# How a nanobody meets ribosomal protein bL21

## Two sequences and a site

The target is bacterial large ribosomal subunit protein bL21, possibly one domain of it: MYAIIEAGGKQYKVSKDSVIDVEKLGCGPKDEITFDNVLLVANDNEVKIGAPFVLGAKVLAAVTRNFKGRKVLAFKFRRRKSSKSKKGHRQQLSRVKIKEIVLG

The binder is a nanobody, and this is the starting design: QVQLVESGGGLVQAGGSLRLSCAASGRTSSIFYMGWFRQAQGKEREFVATISRRDGRTYYTNSVKGRFTISRDDATNTVYLQMNSLKPEDTAIYYCAASRSYGPAGVYRQEFYNYWGQGTQVTVSS

Modelled complex:
């Protein structure tokens, strides 16, 4: 069984025990959260597709770590101008472990 | 975990106003939604209003729009329900509820909420 969830404008394919890195959630390690923006749930026999969300579906997760990601340049057409900026594009991330996918 | 304590209930005449408060304590960092449900005698608990702690977006049941306003104070982890133009039909036990859900897809449903207060009685006399 897997689900597709939306967080921070991105989609993630997840199963039990998946580890994903999402935009900072504002909570600490060991905090439990729920993703209810579930776009799709699939198992061997059927696929439930949301419109836009699968009603009653939830993905239970625990935050394991908060950290800063890689520095990312914003524009493809721009020559490198100030790659050493302290306010460069290091995205703040939360690492979460998926505990369970629940259907309604 | 998280404890929710309501206050501000009481007896008021129809047309009157009350303000409910709900203070959250404990591990509140993963609480993304706080709001109110109510239960009249002999009826099921129903959604009233909720506010997002992340962006301040508000959600109301239709019967209270224009009369009730939900607000928050992030410094004290407290939400308020300002209830104006009260009607006898608003008589119920009002329960504070909180959710650790990241998004709002189930915000109107009881199963969305992980933590509940003990409730505060609101009685509106005719």
């Amino acid at each position: 069984m897997y689900a597709i969830i939306e967080a921070g404008g991105k989609q993630y394919k997840v199963s039990k025990d998946s580890v994903i890195d999402v935009e900072k959630l504002g909570c600490g390690p060991k905090d439990e959260i729920t993703f209810d923006n579930v776009l799709l749930v699939a198992n061997d026999n059927e696929v439930k597709i949301g419109a836009p969300f699968v009603l009653g579906a939830k993905v239970l997760a625990a935050v394991t770590r908060n950290f800063k990601g890689r520095k990312v340049l914003a524009f493809k057409f721009r020559r490198r101008k100030s790659s050493k900026s302290k306010k460069g594009h290091r995205q703040q991330l939360s690492r979460v472990k998926i505990k369970e996918i629940v259907l309604g | 975990q998280v404890q929710l304590v309501e206050s501000g209930g009481g007896l008021v005449q129809a047309g009157g106003s009350l303000r409910l408060s709900c203070a959250a304590s404990g591990r509140t960092s993963s609480i993304f939604y706080m709001g109110w449900f109510r239960q009249a005698q002999g009826k099921e608990r129903e959604f009233v209003a909720t506010i997002s702690r992340r962006d301040g977006r508000t959600y109301y049941t239709n019967s209270v729009k224009g009369r009730f306003t939900i607000s928050r104070d992030d410094a004290t982890n407290t939400v308020y329900l300002q209830m104006n133009s009260l009607k006898p039909e608003d008589t119920a036990i009002y329960y504070c509820a909180a959710s650790r859900s990241y998004g709002p897809a189930g915000v109107y449903r009881q199963e969305f909420y992980n933590y509940w207060g003990q409730g505060t009685q609101v009685t509106v006399s005719s």

Residues are numbered sequentially along each chain, not by an antibody scheme. Everything here is computed, not measured: the structures are models, and each binding change reflects how a structure prediction model scores that variant's interface. Whether any of these designs really binds is unknown.

The site runs along target strands that include Ala7, Asp31 to Phe35 and Lys58, with loops around Cys27, Asp36 and Phe53. It mixes acidic residues (Asp31, Glu32, Asp36) with greasy ones (Leu25, Ile33, Phe35, Phe53). In the starting model, the binder's CDR1 lies near Cys27 and Asp31, while CDR3 pairs backbone to backbone with Thr34 and reaches Asp36.

## Around Cys27, Asp31 and Thr34

Q: Take three mutations together: Ser29→Thr in CDR1, with Gly103→Ser and Gly106→Thr in CDR3. Ser29 touches target Cys27 and hydrogen-bonds to Asp31; both glycines offer backbone hydrogen bonds to Asp36. Any binding penalty?

A: Yes, a large predicted one, so the current lead remains the starting design. None of the three new residues has a contact the model places with confidence. A likely reason is that side chains now crowd a place where glycine has none, but the trio can't be untangled from this variant alone.

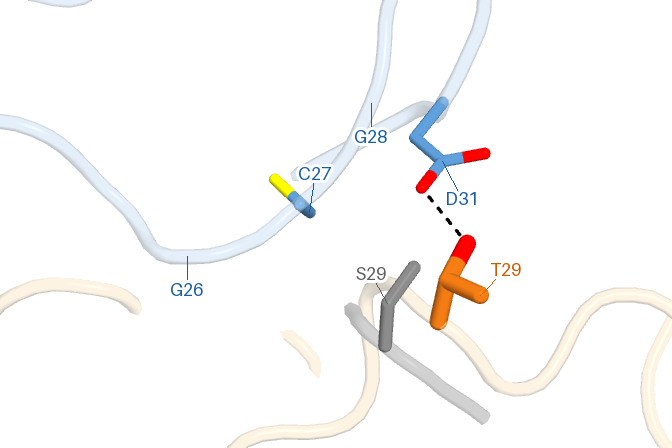
Close-up of Ser29→Thr, old side chain gray and new one orange, with target residues Gly26, Cys27, Gly28 and Asp31 in blue. Throughout, dashed lines are the polar contacts of just the one model drawn; only those that persist from model to model count as bonds in the text.

Q: Now Ser29→Leu, Arg100→Tyr and Glu111→Arg. Ser29 has the contacts just described. Arg100, in CDR3, forms a salt bridge with target Glu32, touches Ile33 and pairs backbone to backbone with Thr34. Glu111 gives a backbone hydrogen bond to Lys58. How would this change the binder's engagement with the target?

A: It weakens engagement greatly, by prediction, and the current lead stays. The new contacts can't be placed reliably. Leucine can't replace serine's side-chain polarity, and tyrosine lacks arginine's charge; either loss may contribute, and the variant doesn't say which matters.

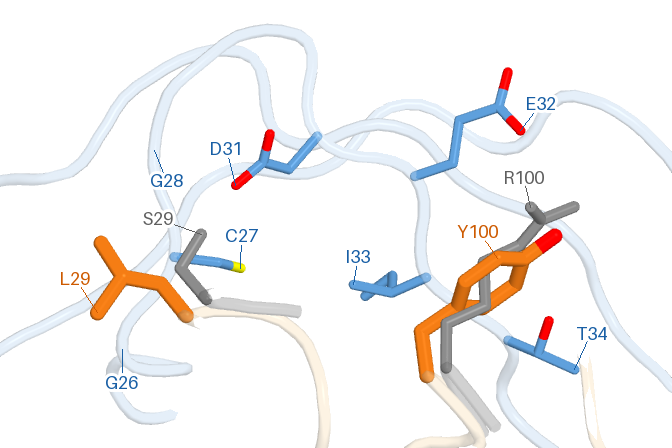
Close-up of Arg100→Tyr and Ser29→Leu, with target residues Gly26, Cys27, Gly28, Asp31, Glu32, Ile33 and Thr34.

Q: Arg100→Val comes alone. It removes the charge that faces Glu32. What does it do to binding?

A: Nothing notable; predicted binding holds steady, and the current lead is kept. Val100 loses the salt bridge but still touches Ile33 and keeps the backbone pairing with Thr34. Presumably a greasy side chain beside Ile33 makes up for the missing charge.

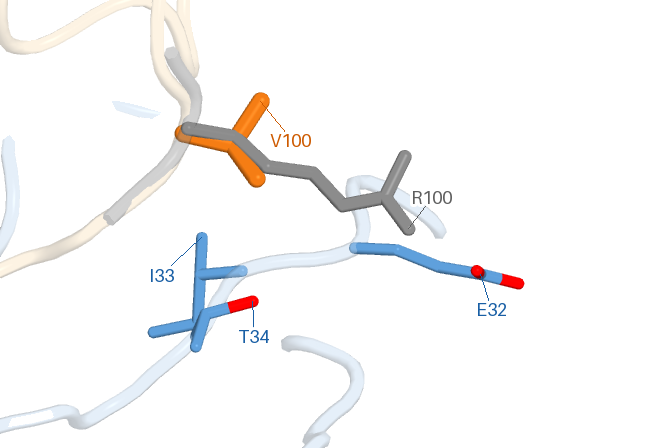
Close-up of Arg100→Val, with target residues Glu32, Ile33 and Thr34.

## From Asp36 back to Asp31

Q: Gly103→Ser is now tried by itself. Gly103 touches the target only through its backbone hydrogen bond to Asp36. What's the binding verdict?

A: Unfavorable: weaker predicted binding, and the current lead stands. No contact from Ser103 is modelled with confidence. Even a small side chain seems to be too much here, which suggests that glycine's lack of one matters.

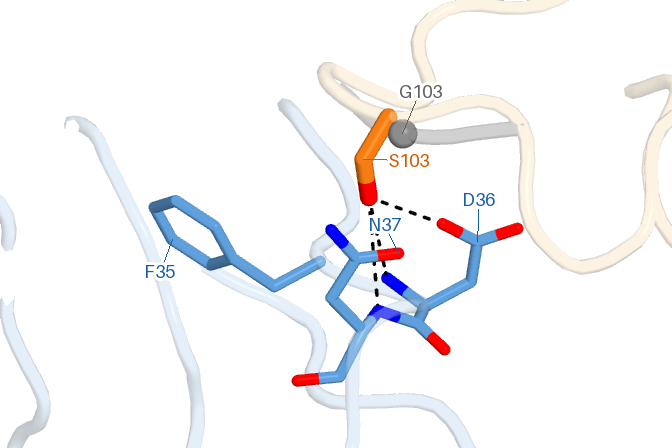
Close-up of Gly103→Ser, with target residues Phe35, Asp36 and Asn37.

Q: Ser30→Arg puts a long, positive side chain in CDR1, where Ser30 sits against Cys27 and Asp31. Asp31 is acidic, so the charge looks inviting. Any binding penalty?

A: Yes, a penalty is predicted, and the mutation is not carried forward. Arg30 has no dependable contact in the model. The opposite charge evidently isn't enough; the side chain's size may be the trouble, though the contacts don't settle it.

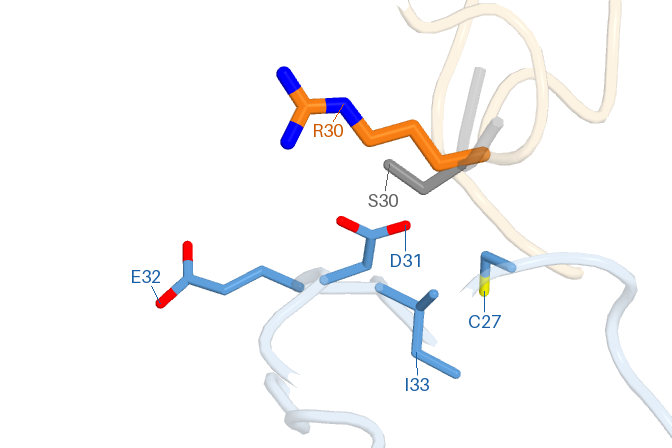
Close-up of Ser30→Arg, with target residues Cys27, Asp31, Glu32 and Ile33.

Q: Three mutations again: Ser29→Arg, Ser101→Tyr and Phe112→Leu. Ser29 touches Cys27 and hydrogen-bonds to Asp31, Ser101 hydrogen-bonds to Asp36, and Phe112 only grazes Asp36. How would they change engagement?

A: They weaken it, the model predicts, and the current lead is unchanged. None of the new side chains settles into a trustworthy contact. Two small polar residues have become large ones, a plausible cause, but no single mutation can be blamed.

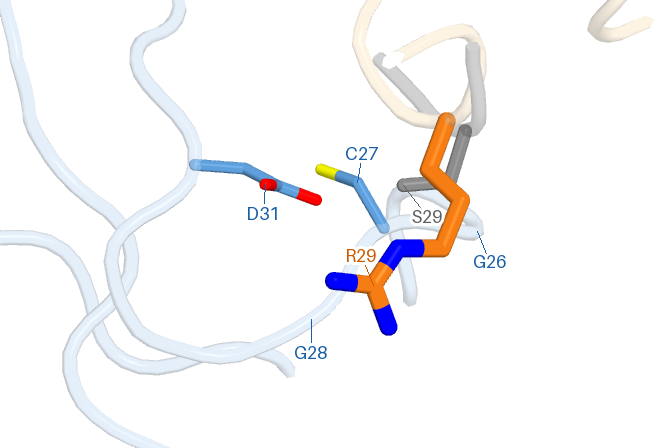
Close-up of Ser29→Arg, with target residues Gly26, Cys27, Gly28 and Asp31.

## Around Leu25 and Phe35

Q: Tyr102→Thr trades a large aromatic for a small side chain in CDR3. Tyr102 lies against Ala7, Leu25 and Phe35, and pairs backbone to backbone with Thr34. What does the mutation do to binding?

A: It strengthens predicted binding, and Thr102 joins the current lead. Thr102 gives up Ala7 but keeps Leu25, Phe35 and the backbone pairing, and adds Ile33. Nearby, Ala105 gains contact with Asn37, including a backbone hydrogen bond. The gain may come partly from that neighbor.

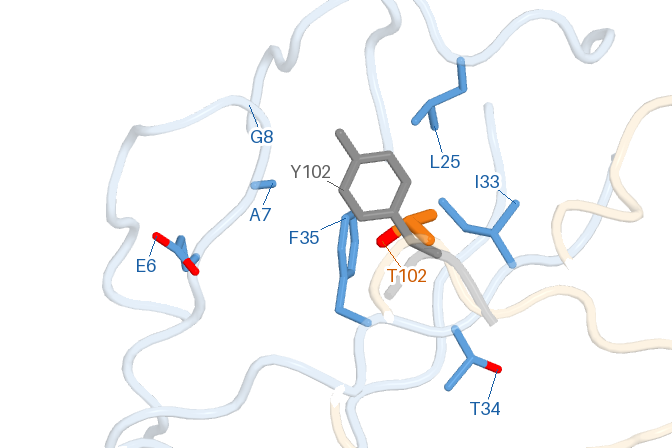
Close-up of Tyr102→Thr, with target residues Glu6, Ala7, Gly8, Leu25, Ile33, Thr34 and Phe35.

Q: Ser29→Thr returns, this time alone. Ser29 still touches Cys27 and hydrogen-bonds to Asp31. What's the verdict?

A: Indifferent: no real change is predicted, and the current lead keeps Ser29. Thr29 holds both contacts, as expected of a slightly larger side chain with the same hydroxyl group. The side chain of Ser30 also gains a hydrogen bond to the backbone of Glu32, without visible benefit.

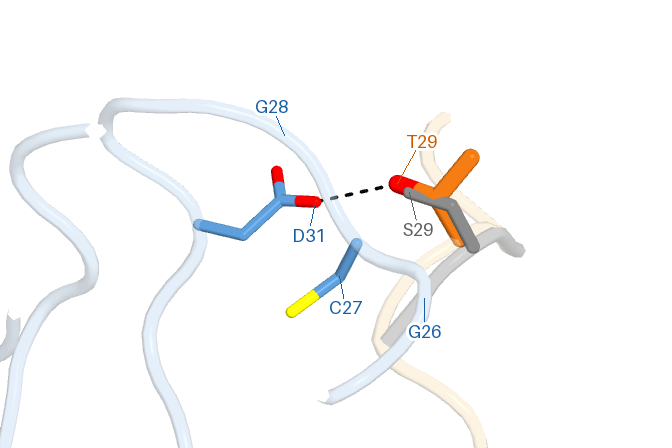
Close-up of Ser29→Thr on the current lead, with target residues Gly26, Cys27, Gly28 and Asp31.

Q: Next come Ser30→Arg, Ala105→Ser and Arg109→Lys. Ser30 touches Cys27 and Asp31. Ala105 lies against Asp36, Asn37 and Phe53, with backbone hydrogen bonds to the first two. Arg109 comes only marginally near Gly56. Any binding penalty?

A: Yes, a heavy one is predicted, and none of the three is kept. Their contacts are all uncertain in the model. Arg30 was already unfavorable alone, so it probably contributes; the shares of Ser105 and Lys109 remain unknown.

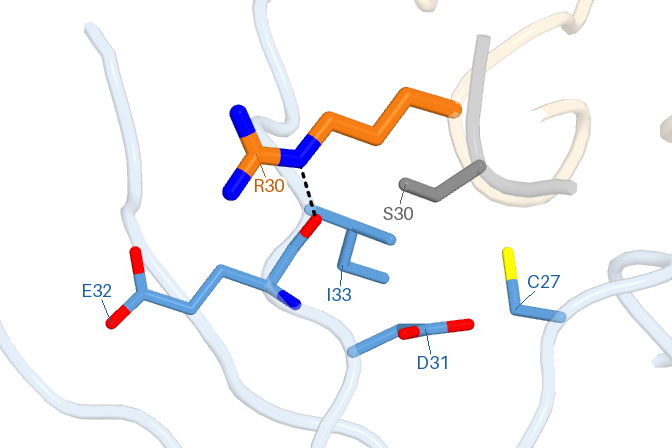
Close-up of Ser30→Arg on the current lead, with target residues Cys27, Asp31, Glu32 and Ile33.

## Around Asp36, Asn37 and Phe53

Q: Consider Ser30→Ala, Ser101→Thr and Ala105→Ile. Ser30 touches Cys27 and Asp31, Ser101 hydrogen-bonds to Asp36, and Ala105 has the contacts just listed. How would the set change engagement?

A: It strengthens engagement, by prediction, and all three mutations enter the current lead. Ala30 keeps its predecessor's contacts. Thr101 now touches Thr34 and Asp36. Ile105 still meets Asp36, Asn37 and Phe53, though only its backbone hydrogen bond to Asp36 remains. More greasy surface against Phe53 is a likely help, but the three aren't separated.

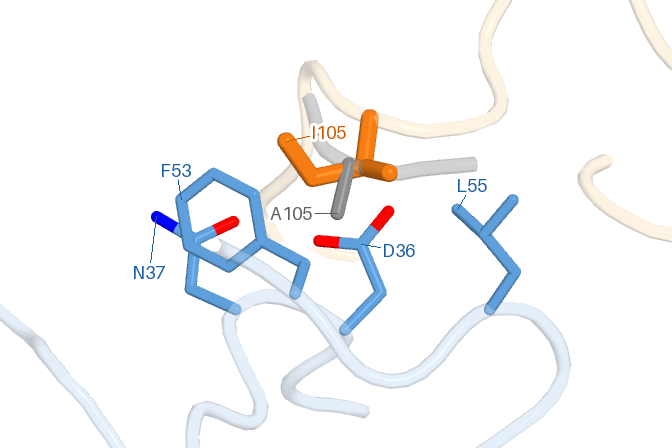
Close-up of Ala105→Ile, with target residues Asp36, Asn37, Phe53 and Leu55.

Q: Arg27→Asp reverses the charge of a CDR1 residue that forms a salt bridge with Asp31. Thr101→Val comes with it, replacing a residue that touches Thr34 and Asp36. What does the pair do to binding?

A: Nothing notable is predicted, and neither mutation is adopted. Asp27 now sits near Asp31 with the same charge, which should be unfavorable, while Val101 keeps both of Thr101's contacts. Phe112 gains contact with Asp36, Gly56 and Lys58, which may offset the lost salt bridge.

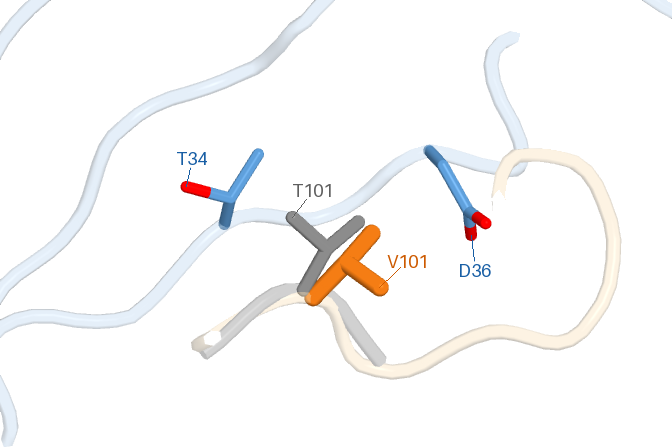
Close-up of Thr101→Val, with target residues Thr34 and Asp36.

Q: Three neighbors change at once: Gly103→His, Ile105→Thr and Gly106→Ser. All three give backbone hydrogen bonds to Asp36, and Ile105 also touches Asn37 and Phe53. What's the verdict?

A: Unfavorable: much weaker predicted binding, with the current lead untouched. The model commits to no contact for the new residues. Bulk at position 103, where serine alone already cost binding, is a likely contributor; the other two can't be judged separately.

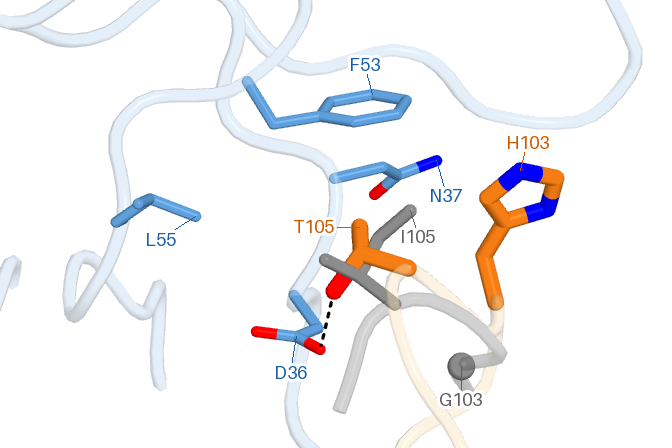
Close-up of Ile105→Thr and Gly103→His, with target residues Asp36, Asn37, Phe53 and Leu55.

Q: Ala30→Tyr and Ile105→Gln each put a larger or more polar side chain at the interface. Ala30 touches Cys27 and Asp31; Ile105 touches Asp36, Asn37 and Phe53. Any binding penalty?

A: Yes, and a large one is predicted; the current lead holds. Neither new residue has a firm modelled contact. Tyrosine's size and glutamine's polarity beside Phe53 are both plausible faults, and they arrive together.

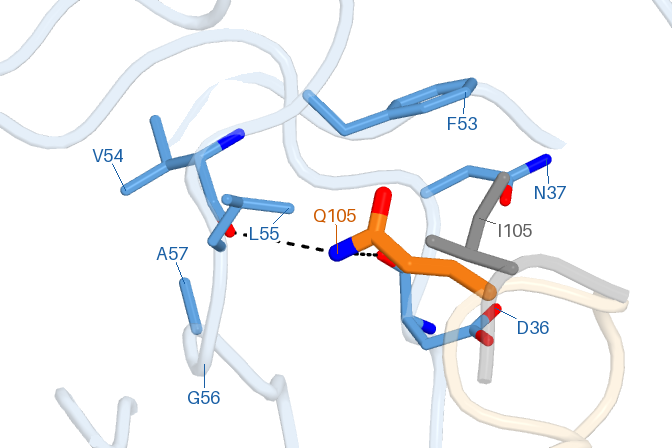
Close-up of Ile105→Gln, with target residues Asp36, Asn37, Phe53, Val54, Leu55, Gly56 and Ala57.

## Between Cys27 and Phe35

Q: Phe32→Ala, Arg100→Ile and Thr102→Ile come as a set. Phe32, in CDR1, rests on Leu25 and Ile33. Arg100 touches Glu32, Thr102 touches Phe35, and both pair backbone to backbone with Thr34. How would engagement change?

A: It weakens greatly, the model predicts, and the set is dropped. No replacement contact is clear. Losing Phe32's large aromatic side chain between two greasy residues is a reasonable suspect, but this variant doesn't isolate it.

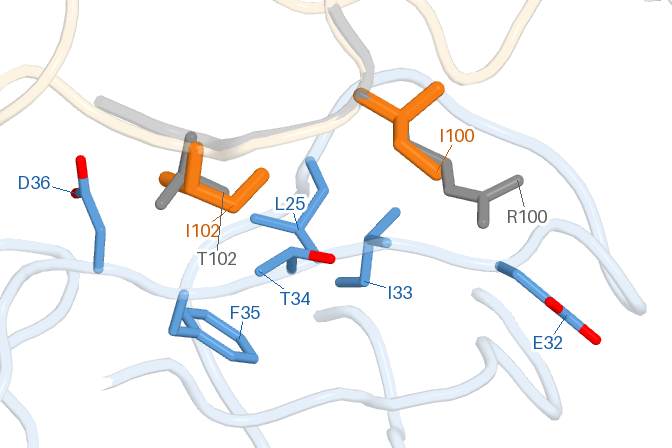
Close-up of Thr102→Ile and Arg100→Ile, with target residues Leu25, Glu32, Ile33, Thr34, Phe35 and Asp36.

Q: Ser29→Trp stands alone, putting the largest side chain where Ser29 touches Cys27 and hydrogen-bonds to Asp31. What does it do to binding?

A: It weakens predicted binding severely, and Ser29 stays in the current lead. Trp29 finds no well-defined contact. Threonine was tolerated here, so size is the probable problem.

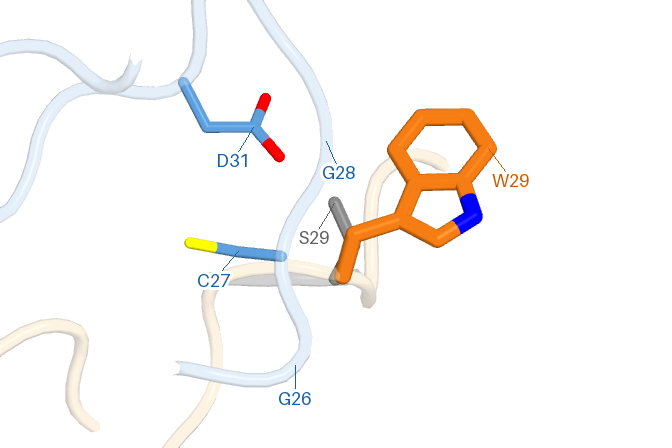
Close-up of Ser29→Trp, with target residues Gly26, Cys27, Gly28 and Asp31.

Q: Thr102→Tyr restores the starting residue at 102, now beside Ile105, and Pro104→Asn accompanies it. Thr102 touches Phe35 and pairs with Thr34 through its backbone; Pro104 only skims Asp36 and Asn37. What's the verdict?

A: Favorable: stronger predicted binding, and both mutations are carried forward. Tyr102 touches Ala7, Leu25 and Phe35, keeps the backbone pairing, and its side chain hydrogen-bonds to the backbone of Gly8. Asn104 has little contact, and Glu111 loses its backbone hydrogen bond to Lys58. Tyrosine's aromatic surface probably helps, though Asn104's share is unknown.

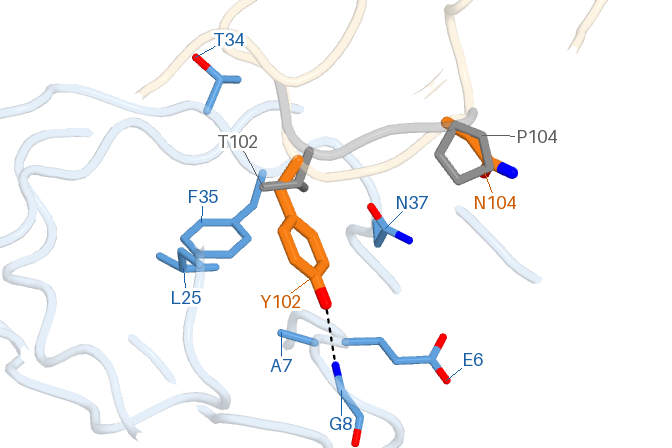
Close-up of Thr102→Tyr and Pro104→Asn, with target residues Glu6, Ala7, Gly8, Leu25, Thr34, Phe35 and Asn37.

## The finished interface

This last lead is the overall best, predicted to bind far more strongly than the start. It differs by Ser30→Ala, Ser101→Thr, Pro104→Asn and Ala105→Ile: QVQLVESGGGLVQAGGSLRLSCAASGRTSAIFYMGWFRQAQGKEREFVATISRRDGRTYYTNSVKGRFTISRDDATNTVYLQMNSLKPEDTAIYYCAASRTYGNIGVYRQEFYNYWGQGTQVTVSS

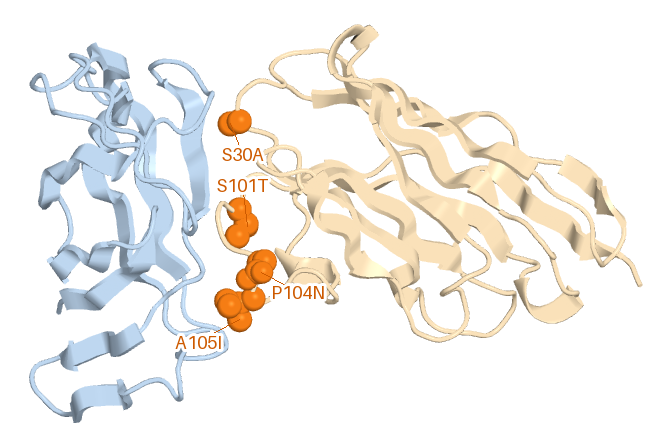
The whole final complex, target pale blue and binder pale orange, with the side chains that differ from the start as orange spheres.

## What this target wants from a binder

In CDR1, the predictions favor small residues at 29 and 30. Serine or threonine suits 29, beside Cys27 and Asp31, while tryptophan is strongly disfavored. Alanine at 30 came with a gain, and arginine there is costly even beside an acid. Phe32 offers aromatic surface to Leu25 and Ile33; its removal was tested only in company. Arg27 pairs with Asp31, yet reversing its charge alongside another mutation cost nothing noticeable, so that salt bridge may not be essential.

In CDR3, backbone pairing with Thr34 anchors 100 and 102. Position 100 accepts arginine or valine. Position 102 depends on its surroundings: threonine improved on tyrosine beside Ala105, and tyrosine came with a gain beside Ile105 and Asn104. At 101, small serine, threonine or valine all appear in variants that hold up. Position 103 wants glycine. Glycine at 106 looks prudent, but it was never tested alone. Position 105 appears to favor a greasy side chain facing Phe53, since isoleucine came with a gain and polar replacements appeared only in losing sets.

What should be avoided, then? The predictions warn against bulk near Cys27, side chains at Gly103, and trusting opposite charge alone to make a contact.